The site on this bacterial PRC-barrel domain-containing protein posed a problem of mixed chemistry. Aromatic and aliphatic side chains lay among acidic and hydroxyl-bearing ones, so a binder had to cover greasy surface without leaving polar groups buried and unpaired. The binder was a 120-residue nanobody (VHH). Nothing here was measured: all structures and outcomes were computed.

Target sequence: MSITFGDNVRILSSPETDDKGLTGKLGQVYGETTPSVTAVEVIGEVRNDYAINVAIEGIGSELWFAPELLELVDHAEGTEIVIGSYRAVRKADGTWDESGTNTSKEWWQFWK

Starting nanobody: EVQLVESGGGVVQPGRSLRLSCAASGFTFSKYAMHWVRQAPGKGLEWIGNIDYDGDTEYNPSLKSLVTISRDDSTNTLYLQMNSLRAEDTAIYYCARFEFSPSNTLRVYWGKGTLVTVSS

Here is the predicted structure of the unmutated complex.
């Protein structure tokens, strides 16, 4: 199953994640990128020019991971996002139940 | 594939202005709303605002008086104008494309970010 924006994930063991003390930590998916273009530093091997941003609990910053280092925990059911006048609630199946009329948002308020 | 590259960051003095650019490719830029987001050192992500395909903007109320977002669909470029910069505006600035699918899933595509340092 694909990991998408908003998902709760756990960081899997690898030499790199073990060295950085990240193994087993929980986080939330904040997006994706194309590393060959954006040149972001990616933890893990970039196999399909694709990396996932994870906001890690307790660290206060987001890091980019190869997808194979992430394990889906759940879809964060009940999480509310507000994007400007757009409001949505996360469903258990990983979709968003929207009630807004615009695509504007307050990004930093997503998970409160 | 979706590609977003920010530029225009650098070191600036307090009180100055700065314009950031985001070059977009790999998608029909004119059909998408685009967003600016920033992250100050040791802080979480802060939404700055967006501009939709019709040119309508919305802004984070705390930043509204300091920023202006614009777009040029002929060059596939998104802009962020920042005025009266302060030390607390030091951050990495990202452009992002939010994409809702017909199945109500959300994908967020990020650029690499460009660093703005406001320092005397």
């Amino acid at each position: 199953m694909s990991i998408t924006f908003g998902d709760n994930v756990r960081i899997l063991s690898s030499p790199e994640t073990d060295d950085k003390g990240l193994t087993g930590k929980l986080g939330q998916v904040y997006g994706e990128t194309t590393p060959s273009v954006t040149a972001v530093e990616v933890i893990g091997e970039v196999r399909n020019d694709y990396a996932i941003n994870v906001a890690i609990e307790g660290i206060g910053s987001e890091l980019w991971f190869a997808p194979e280092l992430l394990e889906l925990v759940d879809h964060a059911e009940g999480t509310e996002i507000v994007i400007g006048s757009y409001r949505a609630v996360r469903k258990a199946d990983g979709t968003w139940d929207e009630s807004g009329t615009n695509t504007s948002k307050e990004w930093w308020q997503f998970w409160k | 594939e979706v590609q977003l590259v920010e530029s225009g960051g650098g070191v600036v003095q307090p009180g100055r202005s700065l314009r950031l650019s985001c070059a977009a490719s790999g998608f029909t830029f004119s059909k998408y709303a685009m967003h600016w987001v920033r992250q100050a050192p040791g802080k979480g992500l802060e939404w700055i605002g967006n501009i939709d395909y019709d040119g309508d903007t919305e802004y984070n109320p705390s930043l509204k008086s300091l920023v202006t977002i614009s777009r040029d669909d002929s060059t596939n470029t998104l802009y962020l104008q920042m005025n009266s910069l302060r030390a607390e505006d030091t951050a990495i600035y990202y452009c992002a494309r939010f994409e809702f699918s017909p199945s109500n899933t959300l994908r967020v595509y990020w650029g690499k970010g460009t660093l703005v340092t406001v320092s005397s």

Residues are numbered sequentially along each chain, without an antibody numbering scheme. All substitutions were in the binder, and each design was made from the best one so far, called the parent sequence.

## Design 1: positions 98 and 105

Against the parent sequence, Phe98Gln with Thr105Trp was predicted to make a far poorer binder. In CDR3, Phe98 had rested against target Ile83 and Phe110, while Thr105 only grazed target residues 94 to 96. The variant could not be placed reliably. Losing a hydrophobic ring or adding a bulky indole could each have been responsible, and neither substitution was kept.

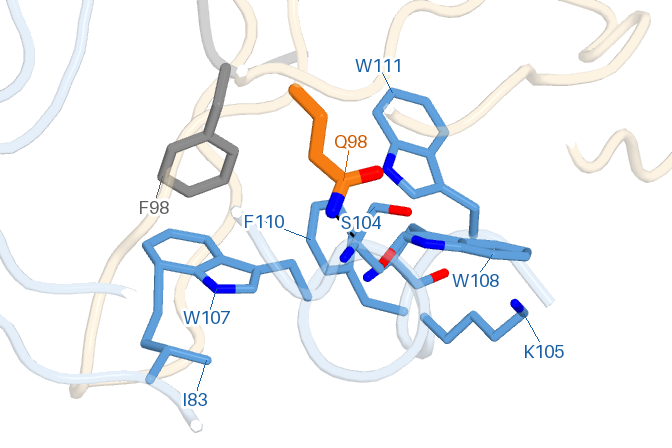
Phe98Gln, with the old side chain gray, the new one orange and target residues, including Ile83 and Phe110, blue. Only one of the repeated predictions is pictured each time, with dashes for its possible hydrogen bonds; a bond that most other predictions lack is treated as absent in the text.

## Design 2: positions 106 and 108

With Leu106Phe and Val108Glu, predicted binding deteriorated sharply. Both original CDR3 residues had touched target Phe5. Leu106 also met target Trp96, and the Val108 backbone hydrogen-bonded to that of target Glu32. No dependable complex emerged, but a carboxylate between an aromatic ring and another acid would plausibly be costly.

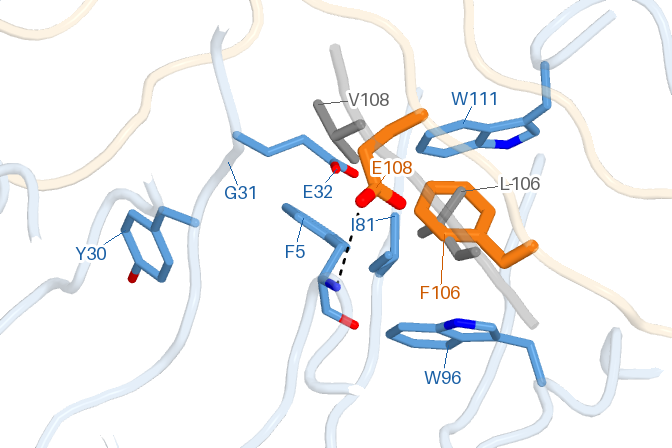
Leu106Phe and Val108Glu with target Phe5, Glu32 and Trp96.

## Design 3: positions 106, 107 and 109

Here Leu106Phe, Arg107Lys and Tyr109Lys lowered predicted binding. Next to the hydrophobic contacts of Leu106, binder Arg107 had formed a salt bridge with target Glu32, and Tyr109 had lain against the same acid. Extra positive charge might seem suited to that neighbourhood, but the modelled arrangement was too uncertain to show what either lysine did.

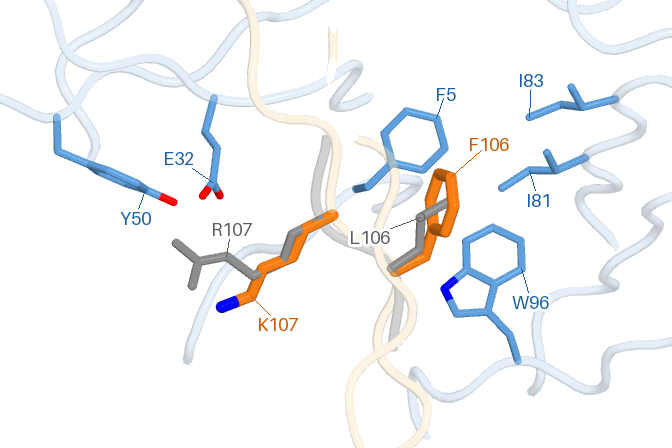
Leu106Phe and Arg107Lys with target Phe5, Glu32 and Trp96.

## Design 4: positions 50, 100 and 104

Asn50Tyr, Phe100Tyr and Asn104Asp, compared with the parent sequence, were predicted to reduce affinity. Asn50 in CDR2 had no consistent partner. In CDR3, Phe100 had leaned on target Tyr86, and Asn104 had paired backbone to backbone with target Trp96. Without a trustworthy placement the cause remained open, and the starting nanobody stayed the parent.

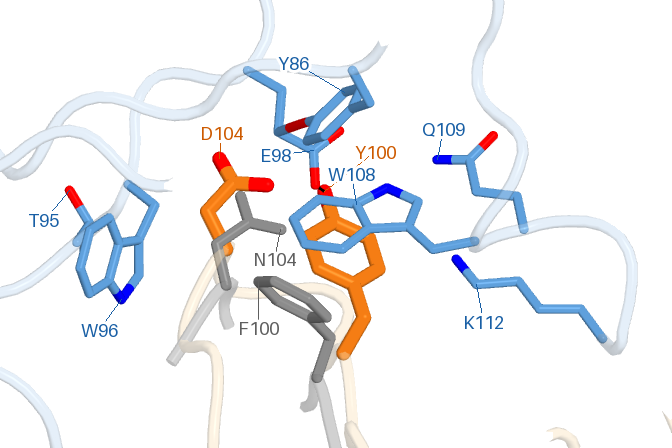
Phe100Tyr and Asn104Asp with target Tyr86, Trp96 and Glu98.

## Design 5: positions 53 and 100

With Tyr53Lys and Phe100Leu, computed binding went up by a large margin. CDR2 position 53 made no lasting target contact before or after, while Leu100 took over the contact with target Tyr86. The binder shifted: its framework Trp110 traded packing against target Gly31 for Asn53, and its Lys112 left target Thr38. The smaller leucine may have let the loop settle better while staying hydrophobic, although its effect was not separated from that of Lys53. Both substitutions were carried forward.

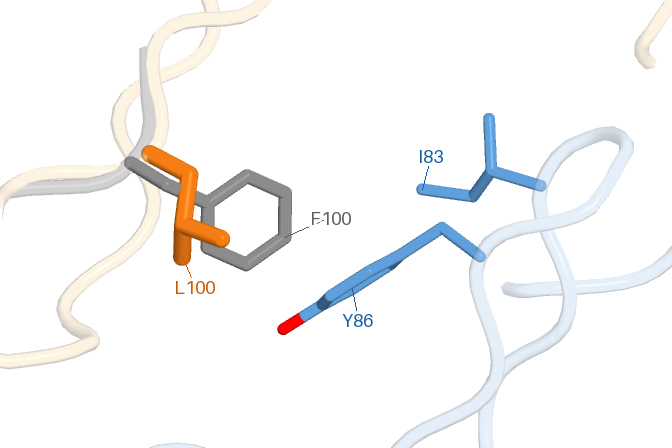
Phe100Leu with target Ile83 and Tyr86.

## Design 6: positions 31 and 99

Against the new parent sequence, Lys31Asp with Glu99Asp was predicted to give a much poorer binder. Neither Lys31 in CDR1 nor Glu99 in CDR3 had consistently touched the target, and the variant had no reliable placement. The contacts did not explain this loss, and the pair was dropped.

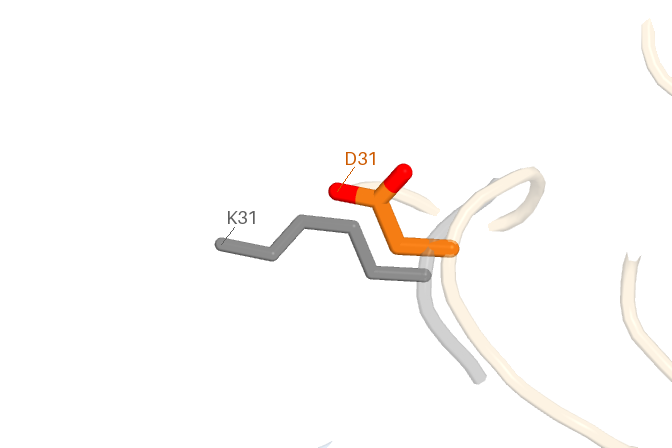
Lys31Asp, with no target residue near enough to be drawn.

## Design 7: positions 31, 103 and 105

With Lys31Asp, Ser103Asp and Thr105Val, predicted binding improved. Asp31 had no regular target contact, and Asp103 only brushed target Thr95, as the serine had. Where Thr105 had skimmed target residues 94 to 96, Val105 sat against target Thr4. Exchanging a hydroxyl for a methyl at similar size may have helped packing, though no substitution was isolated. All three entered the parent sequence. The presence of Asp31 here also cast suspicion on Glu99Asp in design 6.

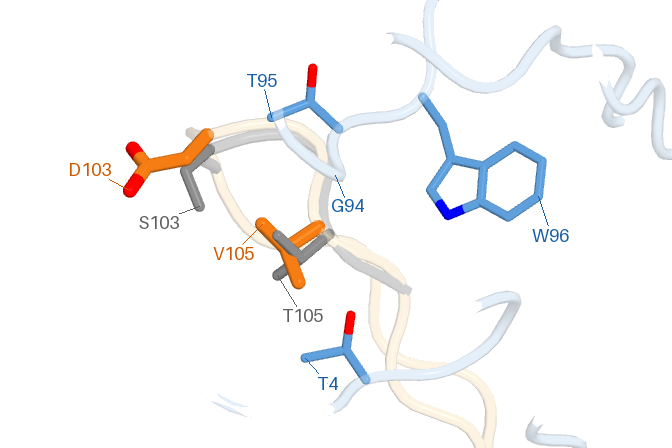
Thr105Val and Ser103Asp with target Thr4, Gly94, Thr95 and Trp96.

## Design 8: positions 100, 103 and 105

Here the reversions Leu100Phe, Asp103Ser and Val105Thr lowered modelled binding. Phe100 still met target Tyr86 and Ser103 still brushed target Thr95, but Thr105 gave up target Thr4 for its earlier glancing contacts. Because binder Asp31 and Lys53 remained, the comparison supported the three CDR3 substitutions as a group, and the parent retained them.

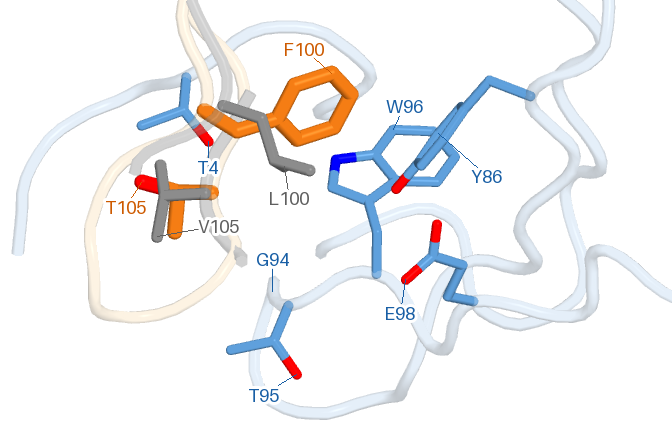
Val105Thr and Leu100Phe with target Thr4, Tyr86 and Trp96.

## Design 9: positions 58, 105 and 108

Glu58Gln, Val105Tyr and Val108Tyr were predicted to reduce affinity greatly. In CDR2, Gln58 preserved the hydrogen bonds to target Ser85 but lost the packing against it and Gly84. Tyr105 lay on target Gly94 and Thr95 instead of Thr4. Tyr108 kept the valine's contacts and added target Gly31, while binder Phe98 and Leu106 reached target Tyr86. These additions apparently did not repay the lost packing or the cost of accommodating larger rings.

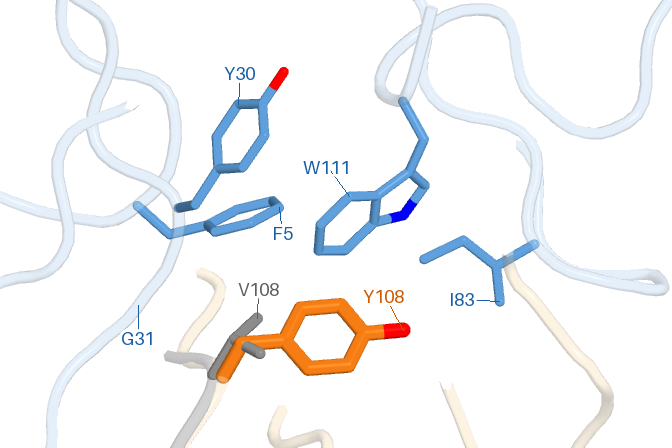
Val108Tyr with target Phe5, Tyr30 and Gly31.

## Design 10: histidines at 100 and 109

With Leu100His and Tyr109His, computed binding went down steeply. His100 touched and hydrogen-bonded to target Tyr86 and Glu98. His109 stayed on target Glu32, adding contact with Thr33 and a hydrogen bond to Thr34. Meanwhile, binder Trp110 and Lys112 reverted to their contacts from before design 5. New hydrogen bonds must compensate for those lost to water, and these may have been worth less than the packing of leucine and tyrosine.

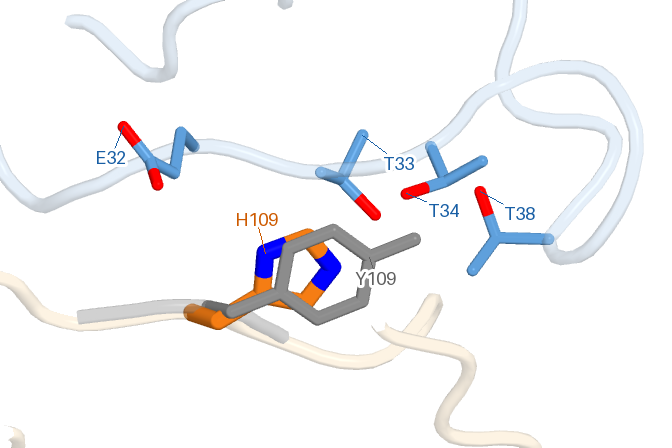
Tyr109His with target Glu32, Thr33, Thr34 and Thr38.

## Design 11: aliphatic residues at 100 and 109

Against the parent sequence, Leu100Val with Tyr109Leu was predicted to leave a far weaker binder. The smaller residues kept their respective target partners, Tyr86 and Glu32. Again, however, binder Trp110 moved from target Asn53 to Gly31, and Lys112 regained target Thr38. Hydrophobicity alone seemed insufficient, suggesting that reach or shape mattered at one or both positions.

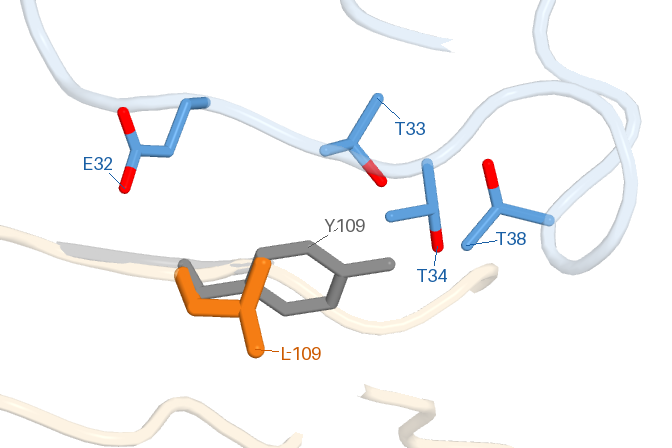
Tyr109Leu with target Glu32, Thr33, Thr34 and Thr38.

## Design 12: positions 100, 107 and 108

With Leu100Phe, Arg107Phe and Val108Phe, predicted binding deteriorated. Phe100 left target Tyr86 for Ala88, Trp96 and Glu98. Phe108 added target Trp108 and Phe110 to the valine's contacts, and framework Leu45 switched from target Trp111 to Trp108. Phe107 could form no salt bridge and scarcely reached target Glu32, a loss that may have outweighed the new aromatic contacts.

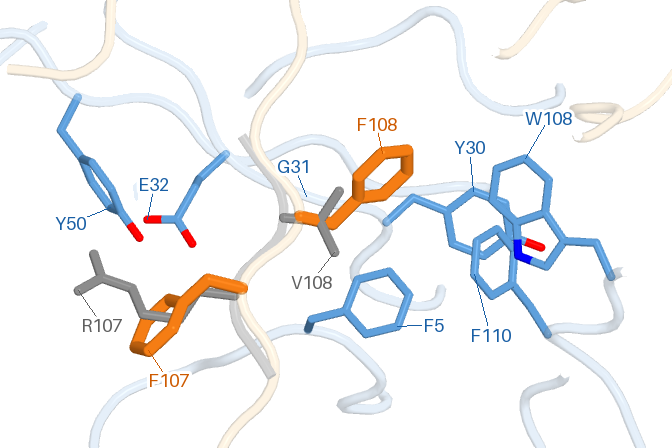
Val108Phe and Arg107Phe with target Phe5, Glu32, Trp108 and Phe110.

## Design 13: positions 58 and 100

Here Glu58Val and Leu100Tyr lowered predicted binding severely, leaving no credible complex. Glu58 had hydrogen-bonded to both the backbone and side chain of target Ser85, which a valine side chain cannot do. Tyrosine also put a large ring where leucine had fitted against target Tyr86. Either change could have contributed.

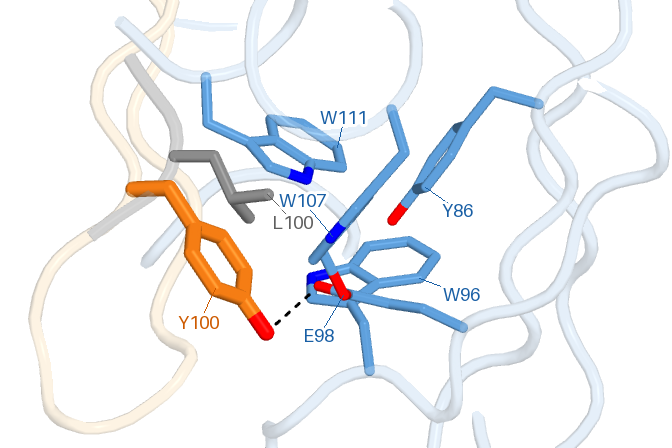
Leu100Tyr with target Tyr86, Trp96 and Glu98.

## Design 14: positions 100, 103 and 109

Leu100Pro, Asp103Leu and Tyr109Glu were predicted to reduce affinity substantially. The variant's placement was uncertain, so only the old contacts offered clues. Proline may have distorted the loop where it met target Tyr86, and Glu109 may have repelled target Glu32. Asp103 had made only marginal contact with target Thr95.

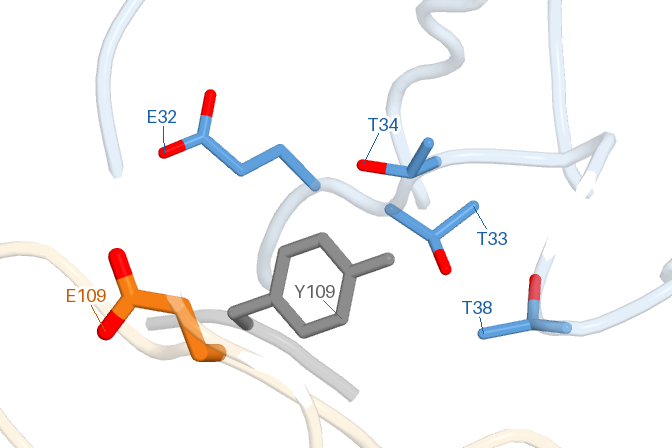
Tyr109Glu with target Glu32, Thr33, Thr34 and Thr38.

## Design 15: positions 58, 108 and 109

With Glu58Asp, Val108Lys and Tyr109Met, computed binding fell a long way, and no reliable arrangement was found. The shorter Asp58 might not have reached target Ser85, and Met109 removed the ring that had lain on target Glu32. Lys108, like the glutamate in design 2, put a charge at a position facing target Phe5, hinting that neither sign suited it.

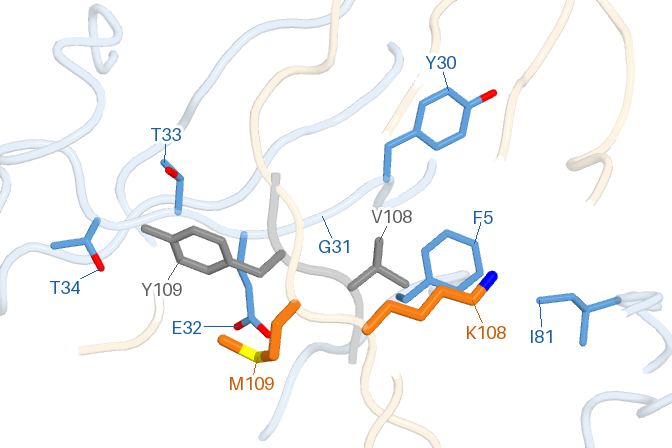
Val108Lys and Tyr109Met with target Phe5, Gly31 and Glu32.

## Design 16: positions 106 and 109

Against the parent sequence, Leu106Gly with Tyr109His was predicted to yield a much poorer binder. Gly106 hardly reached target Phe5 and Trp96, while His109 stayed against target Glu32 and hydrogen-bonded to it. Binder Leu100 gained target Phe5, Pro102 gained target Glu98, and Asp103 formed a salt bridge with target Lys91. Binder Leu45 and Trp110 lost target Trp111 and Asn53, respectively. Removing the leucine plausibly left a hydrophobic gap that this rearrangement could not make up for.

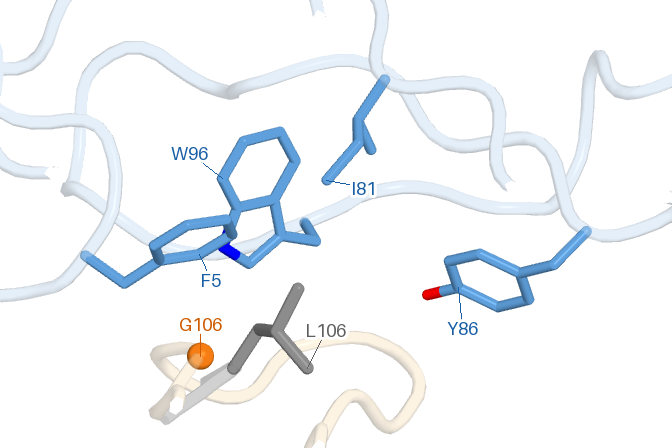
Leu106Gly with target Phe5, Ile81, Tyr86 and Trp96.

## Design 17: positions 105 and 106

With Val105Ser and Leu106Phe, predicted binding deteriorated markedly. Ser105 lost target Thr4 and merely grazed Trp96. Phe106 kept target Phe5 and Trp96 and added Ile81 and Ile83. Binder Asn104 and Trp110 also found new contacts, but Leu100 lost target Tyr86 and Trp110 lost target Asn53. The larger ring may have displaced its neighbours, although the serine could equally have caused the decline.

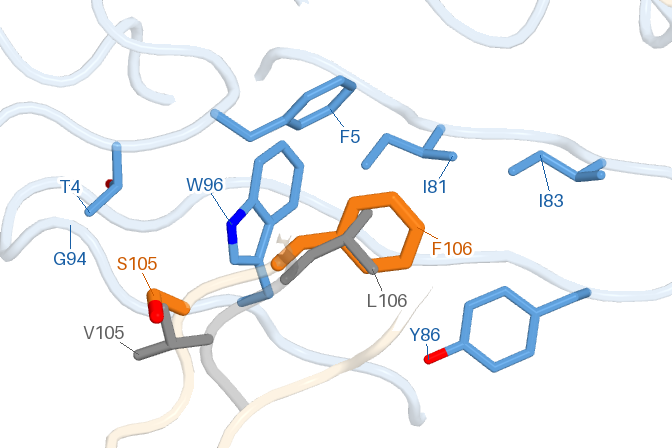
Leu106Phe and Val105Ser with target Thr4, Phe5, Ile81, Ile83 and Trp96.

## Design 18: positions 104 and 107

Here Asn104Gly and Arg107Pro greatly lowered modelled binding, and the binder could not be positioned with confidence. Asn104 had bonded through its backbone to target Trp96, a pairing that flexible glycine might loosen. Proline removed the charge that had paired with target Glu32 and may also have bent the adjacent backbone. Neither was kept.

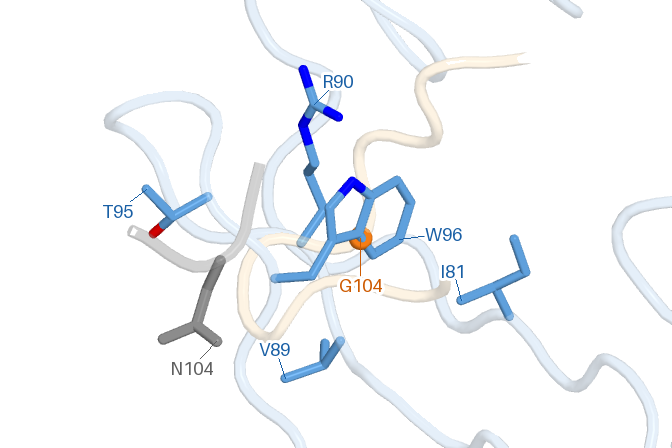
Asn104Gly, overlaid on the earlier design's pose, with target Val89, Thr95 and Trp96.

## The resulting nanobody

Design 7 was the best overall, carrying Lys31Asp, Tyr53Lys, Phe100Leu, Ser103Asp and Thr105Val. It was predicted to bind far better than the starting nanobody, and its interface was modelled with moderate confidence.

Final sequence: EVQLVESGGGVVQPGRSLRLSCAASGFTFSDYAMHWVRQAPGKGLEWIGNIDKDGDTEYNPSLKSLVTISRDDSTNTLYLQMNSLRAEDTAIYYCARFELSPDNVLRVYWGKGTLVTVSS

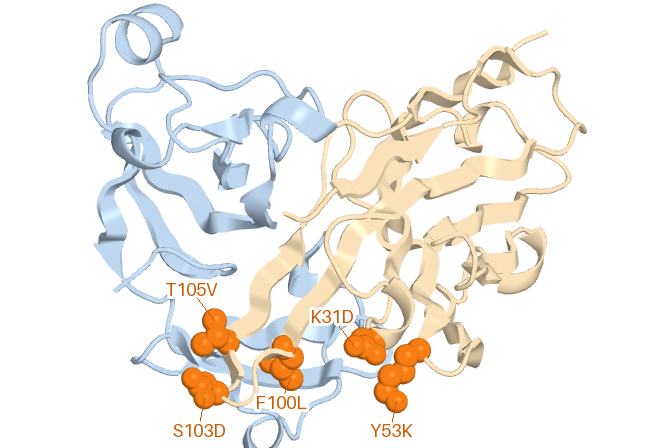
The whole final complex, with the target pale blue, the binder pale orange and side chains that differ from the start as orange spheres.

## What the predictions favored

Every design combined substitutions, so preferences at single positions remain inferences. The modelled interface rested on backbone pairing, from binder Val108 and Trp110 to target Glu32 and from binder Asn104 to target Trp96. Framework Val37, Leu45 and Trp47 added hydrophobic contacts but were never varied.

Around that pairing, the predictions favored moderately sized aliphatic side chains in CDR3: leucine at 100 against target Tyr86, valine at 105 against target Thr4, leucine at 106 against target Phe5 and Trp96, and valine at 108 against target Phe5. They favored keeping the rings of Phe98, on target Ile83, and Tyr109, on target Glu32. The preferred polar partners were Arg107 for target Glu32 and Glu58 for target Ser85. Binder Glu99 also seemed worth retaining despite having no steady contact.

The predictions disfavored designs with charge at binder position 108, aromatic bulk at 100, 105, 106 or 108, or glycine or proline at the contacting CDR3 positions tested. Added contacts often accompanied weaker predicted binding, so the favored course was to preserve the backbone pairing and fit each side chain to the space available.